User: The target is a HEPN domain-containing protein from Candidatus Peregrinibacteria.

Target sequence: MTEDDVIRHWRMRAEESLQVAKLTHEDGHYAHALFNCHLAVEKALKAQYMDERREEAPPVHDLFLIAKSLRRQWTKVEEEQLGYLTQYAVAARYDDPDWAKAEATEENSARWIAATQDFLSFLLP

Starting binder sequence: SKEFFLAVIDALDRVLKEHPDIDPGIKKKVENIRDKLKESAKRGDFEFTDEDLKAAMDAFSDVIEAVPPEDAGPYMDVEFQLVNLAMRQAQ

Predicted starting complex, target first:
């Protein structure tokens, strides 16, 4: 595999995670949908990191930490969105899985799927 | 490293043990790559071929998407290390 093959693979998995988020949302599994929104954005950010630097991506799940290492400039709104998306994976694993479930509503799931689509629209070529 | 190679096998075994009802297609991918890596380890070979590295990455990606989010963390960590290993081997 070449570097381009690895980057392309990760970009394809980012799109797939967004599709899984949409499918799980349609099935009423909103926590799963939100988690896949996080996965989609994380993979897209890491793929862009690898493309820009031609080196290993950082071993982190904090989305804004990855994002601020990229050439792109980020708005305050985008920074806040990345912070919220990070919590949907991190909180479920480490801090408060009940909080993650309480946030997992149809409305929030739909909102974050739309936000994730927007992030991928400019992160993926 | 030998330690990471064995950790990947352990993670694949963990998928099968903790998620016996996972989609049959995903289960087959996990079983196939786990068996190939176990055979390599029996021969004292702890290096991933490009084919096995890609198969392991694909298997963990599918597992992460399919399991409950609270269970995905360890598999995400292994998947990410596999991706970075693939970047190193491509250089």

Advisor: All structures and binding outcomes here are computed predictions, not experimental measurements.

User: The first round changes binder methionine 87 to phenylalanine. In helix 4, it lies against the target's Glu3, Val6, Met50 and Glu55. What happens?

Advisor: The modelled interface improves. Phe87 keeps those neighbors and adds the target's Ile7, Arg54 and Glu56. The broad ring probably fills this partly hydrophobic site more fully than a slender methionine. Elsewhere, binder Glu79 gains a salt bridge to target Lys43, while binder Val83 loses touch with target Met50. This becomes the best design so far.

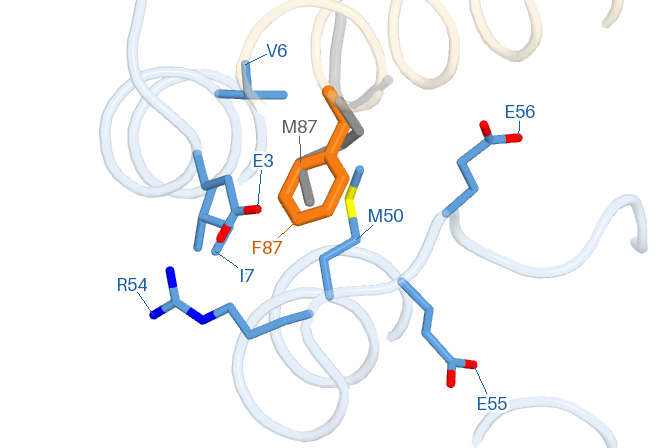
Methionine 87 to phenylalanine among target Glu3, Val6, Ile7, Met50, Arg54, Glu55 and Glu56, with the old side chain gray, the new one orange and the target blue. The close-ups each come from a single predicted structure, whose polar contacts are dashed; the text goes by what most predictions agree on, which may be fewer bonds.

User: What about alanine 66 to glutamate? This helix 3 residue only grazes target His32.

Advisor: The predicted effect is neutral, so the mutation is not kept. Glu66 also just brushes His32, apparently too peripheral to matter, and binder Glu65 loses a salt bridge to target Lys43 without evident cost.

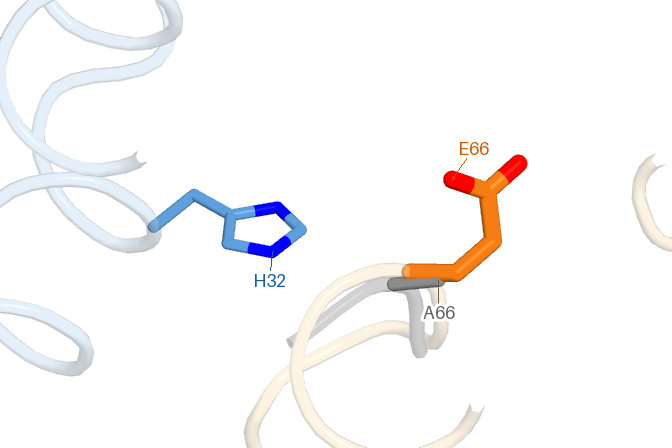
Alanine 66 to glutamate beside target His32.

User: Next come serine 61 to threonine and arginine 88 to tryptophan. Ser61, in helix 3, rests on target Arg13, and Arg88, in helix 4, forms a salt bridge with target Glu56.

Advisor: The pair is computed to be unfavorable and is dropped. Thr61 still meets Arg13, but Trp88 hardly reaches Glu56. Despite new contacts elsewhere, binder Glu65 also loses its links to target Arg13, Val20 and His32. The lost charge pairs may explain the result, though neither mutation can be singled out.

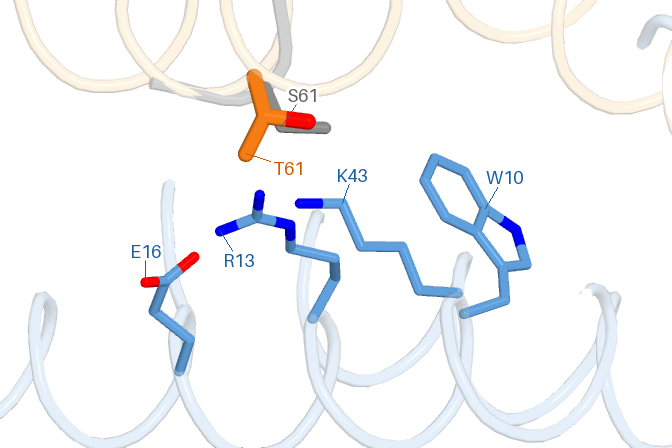
Serine 61 to threonine, with target Trp10, Arg13, Glu16 and Lys43.

User: And aspartate 50 to valine, in helix 3? The aspartate hydrogen-bonds to the backbone of target Met1.

Advisor: The modelled interface is essentially unchanged, and Asp50 stays. Valine cannot make that bond and only skims Met1, which suggests that this bond at the target's chain end contributes little.

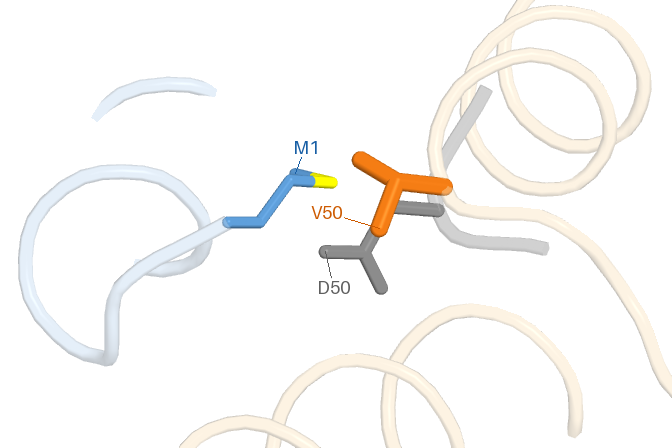
Aspartate 50 to valine near target Met1.

User: Suppose aspartate 58 goes to glutamine and aspartate 62 to glycine. Both sit in helix 3 and form salt bridges with target Arg13.

Advisor: The predicted effect is negative, so both aspartates remain. Gln58 makes only glancing contact with Arg13, Gly62 has no lasting partner, and binder Ser61 and Glu65 lose hold of that arginine too. Removing negative charge around it is a likely cause, though glycine may also loosen the helix.

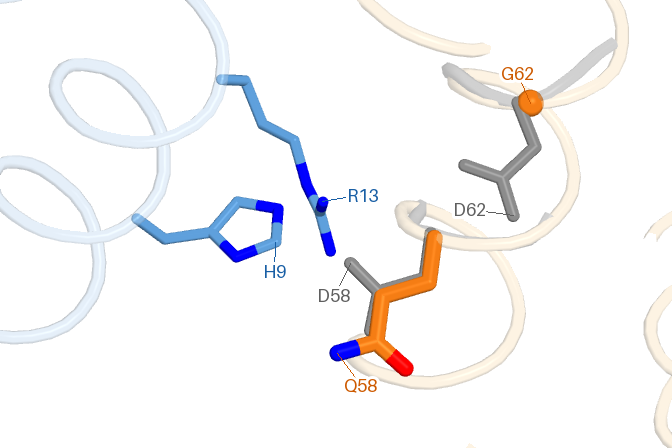
Aspartate 58 to glutamine and aspartate 62 to glycine, with target His9 and Arg13.

User: How about aspartate 58 to tyrosine with glutamine 91 to methionine? Asp58 pairs with target Arg13, while Gln91, at the binder's tail, hydrogen-bonds to target Glu3 and the backbone of Arg54.

Advisor: The modelled interface deteriorates sharply, and neither is kept. Tyr58 lies against target His9 and Met12, giving up the salt bridge. Met91 still touches Glu3 but loses the hydrogen bonds. Nonpolar contact seems a poor substitute for these polar links, although each mutation's share is unknown.

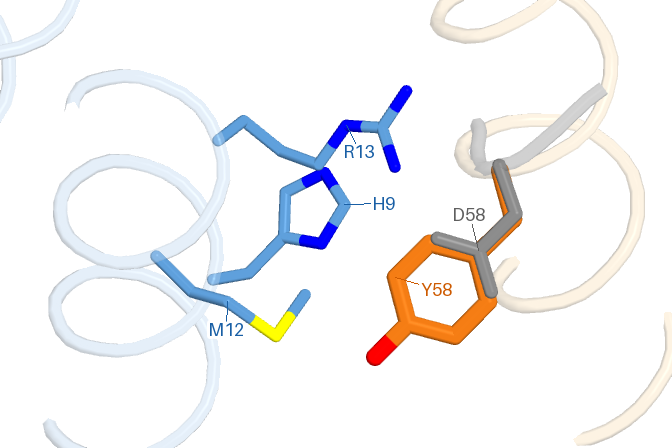
Aspartate 58 to tyrosine, with target His9, Met12 and Arg13.

User: Now methionine 76 to isoleucine and alanine 90 to isoleucine, both in helix 4. Met76 covers target Phe35 and Leu39, and Ala90 sits against target Thr2 and Glu3.

Advisor: Together they are computed to be strongly unfavorable and are discarded. Ile76 keeps the same partners and Ile90 adds target Met1. However, binder Ile64 comes away from Phe35 and Leu39, and binder Glu65 loses its bridge to target Arg13. One or both branched side chains may disturb how the helices settle on the target.

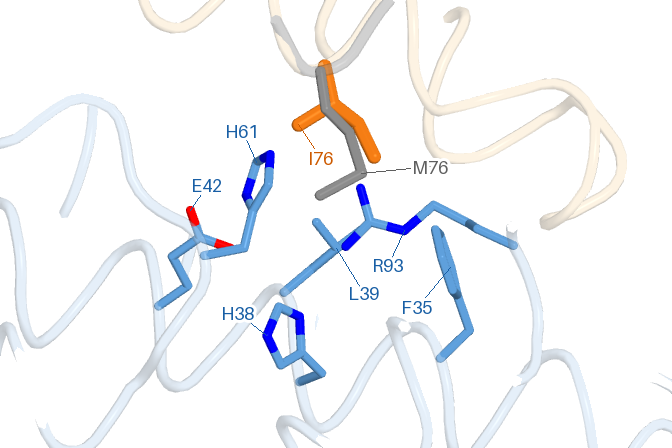
Methionine 76 to isoleucine, with target Phe35, His38, Leu39, Glu42, His61 and Arg93.

User: What of glutamate 70 to glutamine with phenylalanine 87 to arginine? In helix 4, Glu70 has no consistent target contact, while Phe87 fills the site around target Val6, Ile7 and Met50.

Advisor: The predicted effect is strongly negative, and the pair is rejected. Gln70 likewise has no steady partner. Arg87 forms a salt bridge with target Glu3 and a hydrogen bond to the Arg54 backbone, but leaves Val6 and Ile7. Binder Asn84 and Gln91 also lose hydrogen bonds. Putting a charge in place of the ring is the likelier cause, though it is not tested alone.

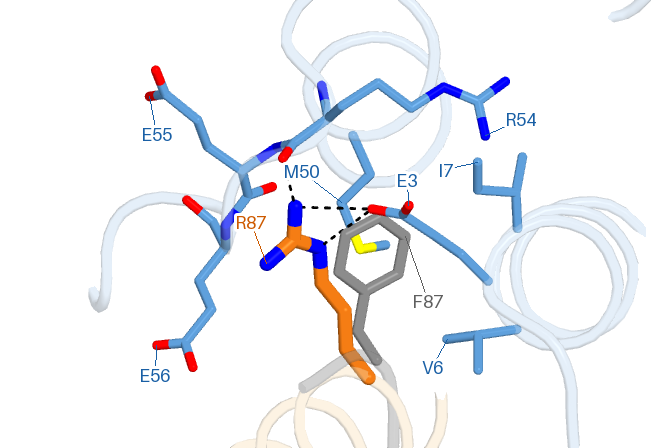
Phenylalanine 87 to arginine among target Glu3, Val6, Ile7, Met50, Arg54, Glu55 and Glu56.

User: Another round combines aspartate 58 to glutamine with alanine 90 to leucine. The originals contact target Arg13 and target Thr2 and Glu3, respectively.

Advisor: The modelled interface deteriorates greatly, so neither carries forward. Gln58 only brushes target His9 and Arg13. Leu90 adds target Met1, while neighboring binder Gln91 stops packing against Glu3. Bulk at 90 may crowd this end, compounding the lost salt bridge at 58.

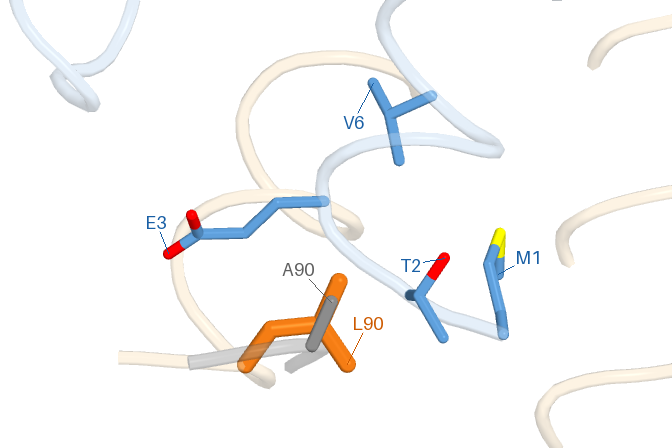
Alanine 90 to leucine, with target Met1, Thr2, Glu3 and Val6.

User: And asparagine 84 to arginine with phenylalanine 87 to arginine? Asn84, in helix 4, touches target Glu56 and hydrogen-bonds to the Ala57 backbone, a turn from Phe87's site around target Val6 and Met50.

Advisor: This is computed to be highly unfavorable and is set aside. The binder cannot be placed with confidence, so the new contacts are unknown. Both variants with Arg87 fare badly, consistent with that site preferring a hydrophobic side chain despite the glutamates around it.

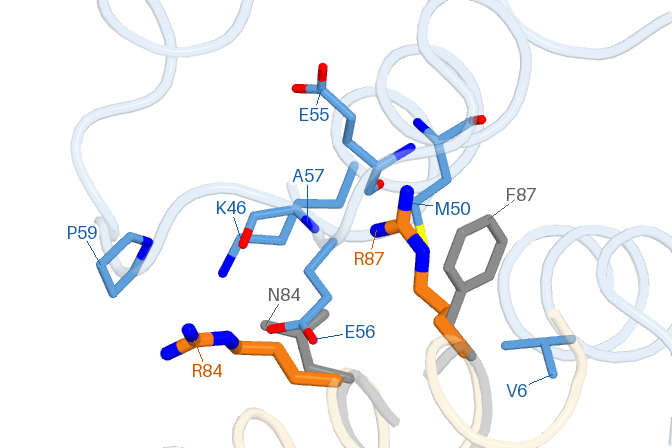
Phenylalanine 87 to arginine and asparagine 84 to arginine, laid onto the earlier design's pose, with target Val6, Lys46, Met50, Glu55, Glu56, Ala57 and Pro59.

User: Next are lysine 54 to phenylalanine and phenylalanine 80 to glutamine. Lys54, in helix 3, touches target Met1. Phe80, in helix 4, lies against target Lys46, Ala57, Pro58 and Pro59.

Advisor: The predicted effect is positive. Phe54 spreads across target Met1, Asp5, Val6 and His9, while Gln80 hydrogen-bonds to Lys46 and stays against Pro59. Binder Val83 also regains target Met50. Plausibly the ring buries more surface and the amide suits the lysine's charged tip, but the credit cannot be divided. Both join Phe87 in the best design so far.

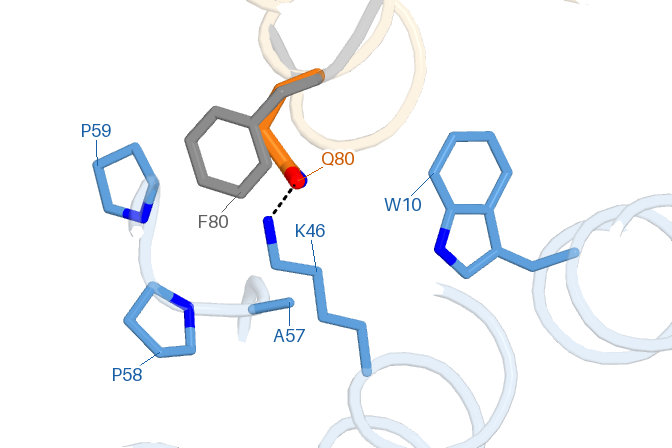
Phenylalanine 80 to glutamine, with target Trp10, Lys46, Ala57, Pro58 and Pro59.

User: What about aspartate 77 to lysine and alanine 90 to glycine? In helix 4, Asp77 grazes target His61, and Ala90 rests on target Thr2 and Glu3.

Advisor: The pair is computed to be neutral and is not adopted. Lys77 finds no regular partner, and Gly90 lightly touches target Met1, Thr2 and Glu3. Position 90 seems to tolerate shrinking, whereas the variants enlarging it, always alongside another mutation, fare badly.

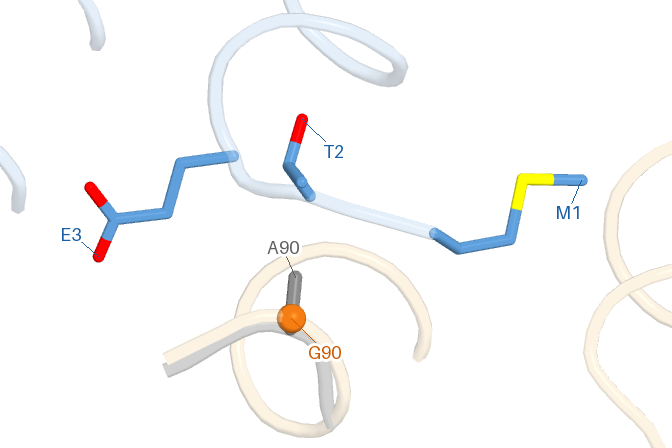
Alanine 90 to glycine, with target Met1, Thr2 and Glu3.

User: And alanine 86 to valine alone? This helix 4 residue now sits against target Met1.

Advisor: The modelled interface deteriorates, so Ala86 stays. Val86 adds contact with target Val6, but binder Phe54 loses that same residue, and binder Asn84 loses its hydrogen bond to the target's Ala57 backbone. The extra bulk probably competes for space that is already well filled.

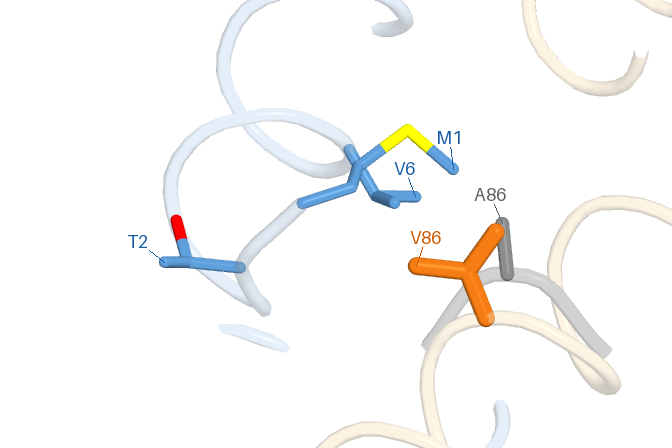
Alanine 86 to valine, with target Met1, Thr2 and Val6.

User: How does proline 69 to glutamate fare? At the start of helix 4, the proline leans on target Phe35 and Tyr94.

Advisor: The predicted effect is negligible, and proline is retained. Glu69 keeps Phe35, trades Tyr94 for target Ala31, and hydrogen-bonds to target His32. The gains and losses may simply cancel.

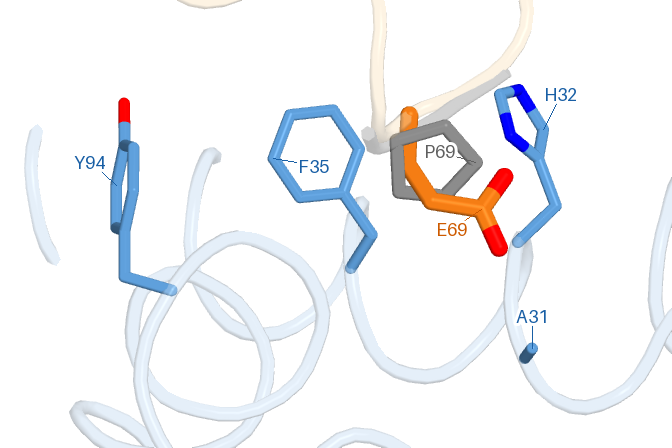
Proline 69 to glutamate, with target Ala31, His32, Phe35 and Tyr94.

User: Consider glutamate 65 to tyrosine with alanine 90 to isoleucine. Glu65, in helix 3, pairs with target Arg13, hydrogen-bonds to Ser17 and His32, and lies near Val20 and the like-charged Glu16. Ala90 touches target Thr2 and Glu3.

Advisor: The combination is computed to be very unfavorable and is dropped. Tyr65 hydrogen-bonds to target Glu16, Ser17 and the Arg13 backbone and reaches Leu39, while Ile90 adds target Met1. These contacts apparently fail to make up for the lost salt bridge, crowding at 90, or both.

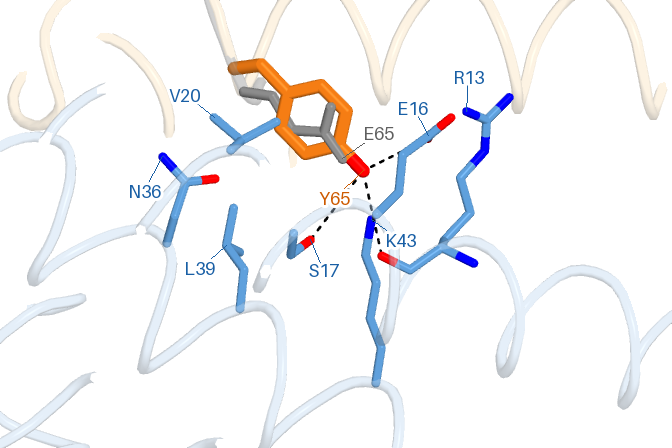
Glutamate 65 to tyrosine, with target Arg13, Glu16, Ser17, Val20, Asn36, Leu39 and Lys43.

User: What about valine 67 to glutamate? It lies in the loop between helices 3 and 4, scarcely meeting target His32.

Advisor: The modelled interface holds steady, and the mutation is not kept. Glu67 only skims target His32 and Phe35, while binder Glu65 gains a backbone hydrogen bond to target Asn36. The loop position probably lies too far out to matter much.

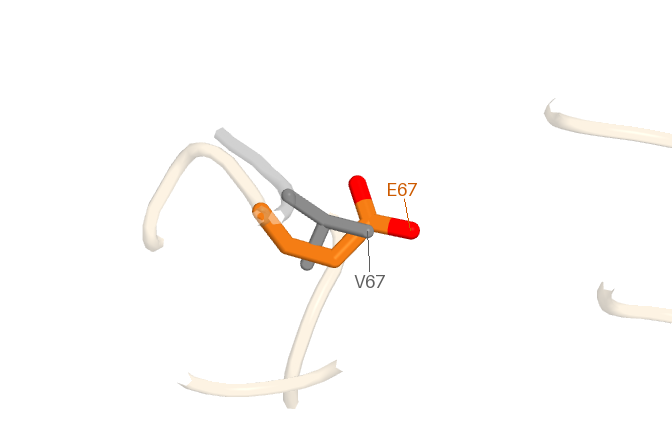
Valine 67 to glutamate, with no target residue close enough to be drawn.

User: And glutamate 79 to asparagine? In helix 4, it rests on target Trp10 and forms a salt bridge with Lys43.

Advisor: The predicted effect is about neutral, so Glu79 stays. Asn79 hardly reaches Trp10 and loses the bridge, but binder Glu65 pairs with Lys43 instead, which may compensate.

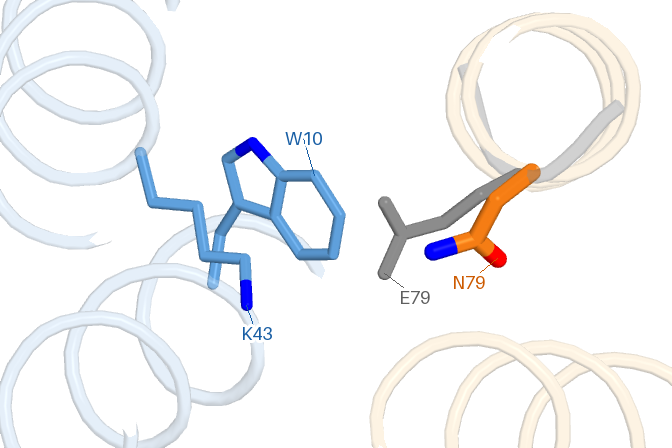
Glutamate 79 to asparagine, with target Trp10 and Lys43.

User: Which design is best overall, and what does this target want?

Advisor: The best carries methionine 87 to phenylalanine, lysine 54 to phenylalanine and phenylalanine 80 to glutamine. It is predicted to be far better than the start, with a confidently modelled interface.

Final binder sequence: SKEFFLAVIDALDRVLKEHPDIDPGIKKKVENIRDKLKESAKRGDFEFTDEDLFAAMDAFSDVIEAVPPEDAGPYMDVEQQLVNLAFRQAQ

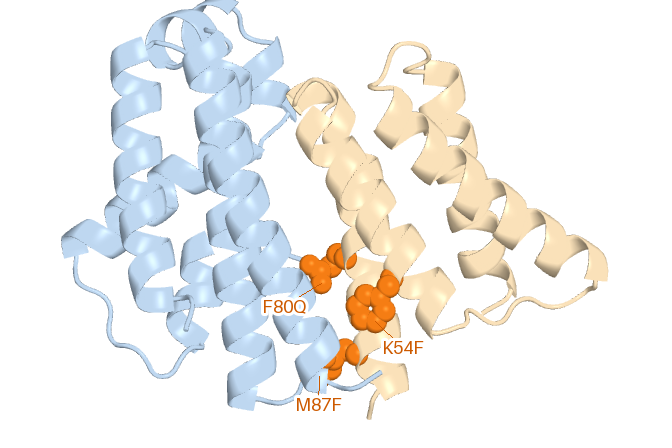
The whole final complex, with the target pale blue, the binder pale orange and the side chains that differ from the start as orange spheres.

The predictions favor a binder whose helices 3 and 4 combine hydrophobic packing with well-placed polar groups. The clearest preference is an aromatic ring at 87, against target Val6, Ile7 and Met50. A ring at 54, over target Met1, Val6 and His9, is favored together with glutamine at 80 facing target Lys46.

They also favor keeping acidic residues at 58, 62 and 65 around target Arg13, hydrophobic Ile64 and Met76 on target Phe35 and Leu39, and polar Asn84, Arg88 and Gln91 along the target's loop from Arg54 to Ala57. That evidence comes from paired mutations and contacts, so it is less certain. Positions 50, 66, 67, 69, 77 and 79 tolerate the substitutions tried.

The predictions argue against arginine at 87, stripping the charge around target Arg13, and adding bulk at 86 or, probably, 90, where alanine appears to fit well.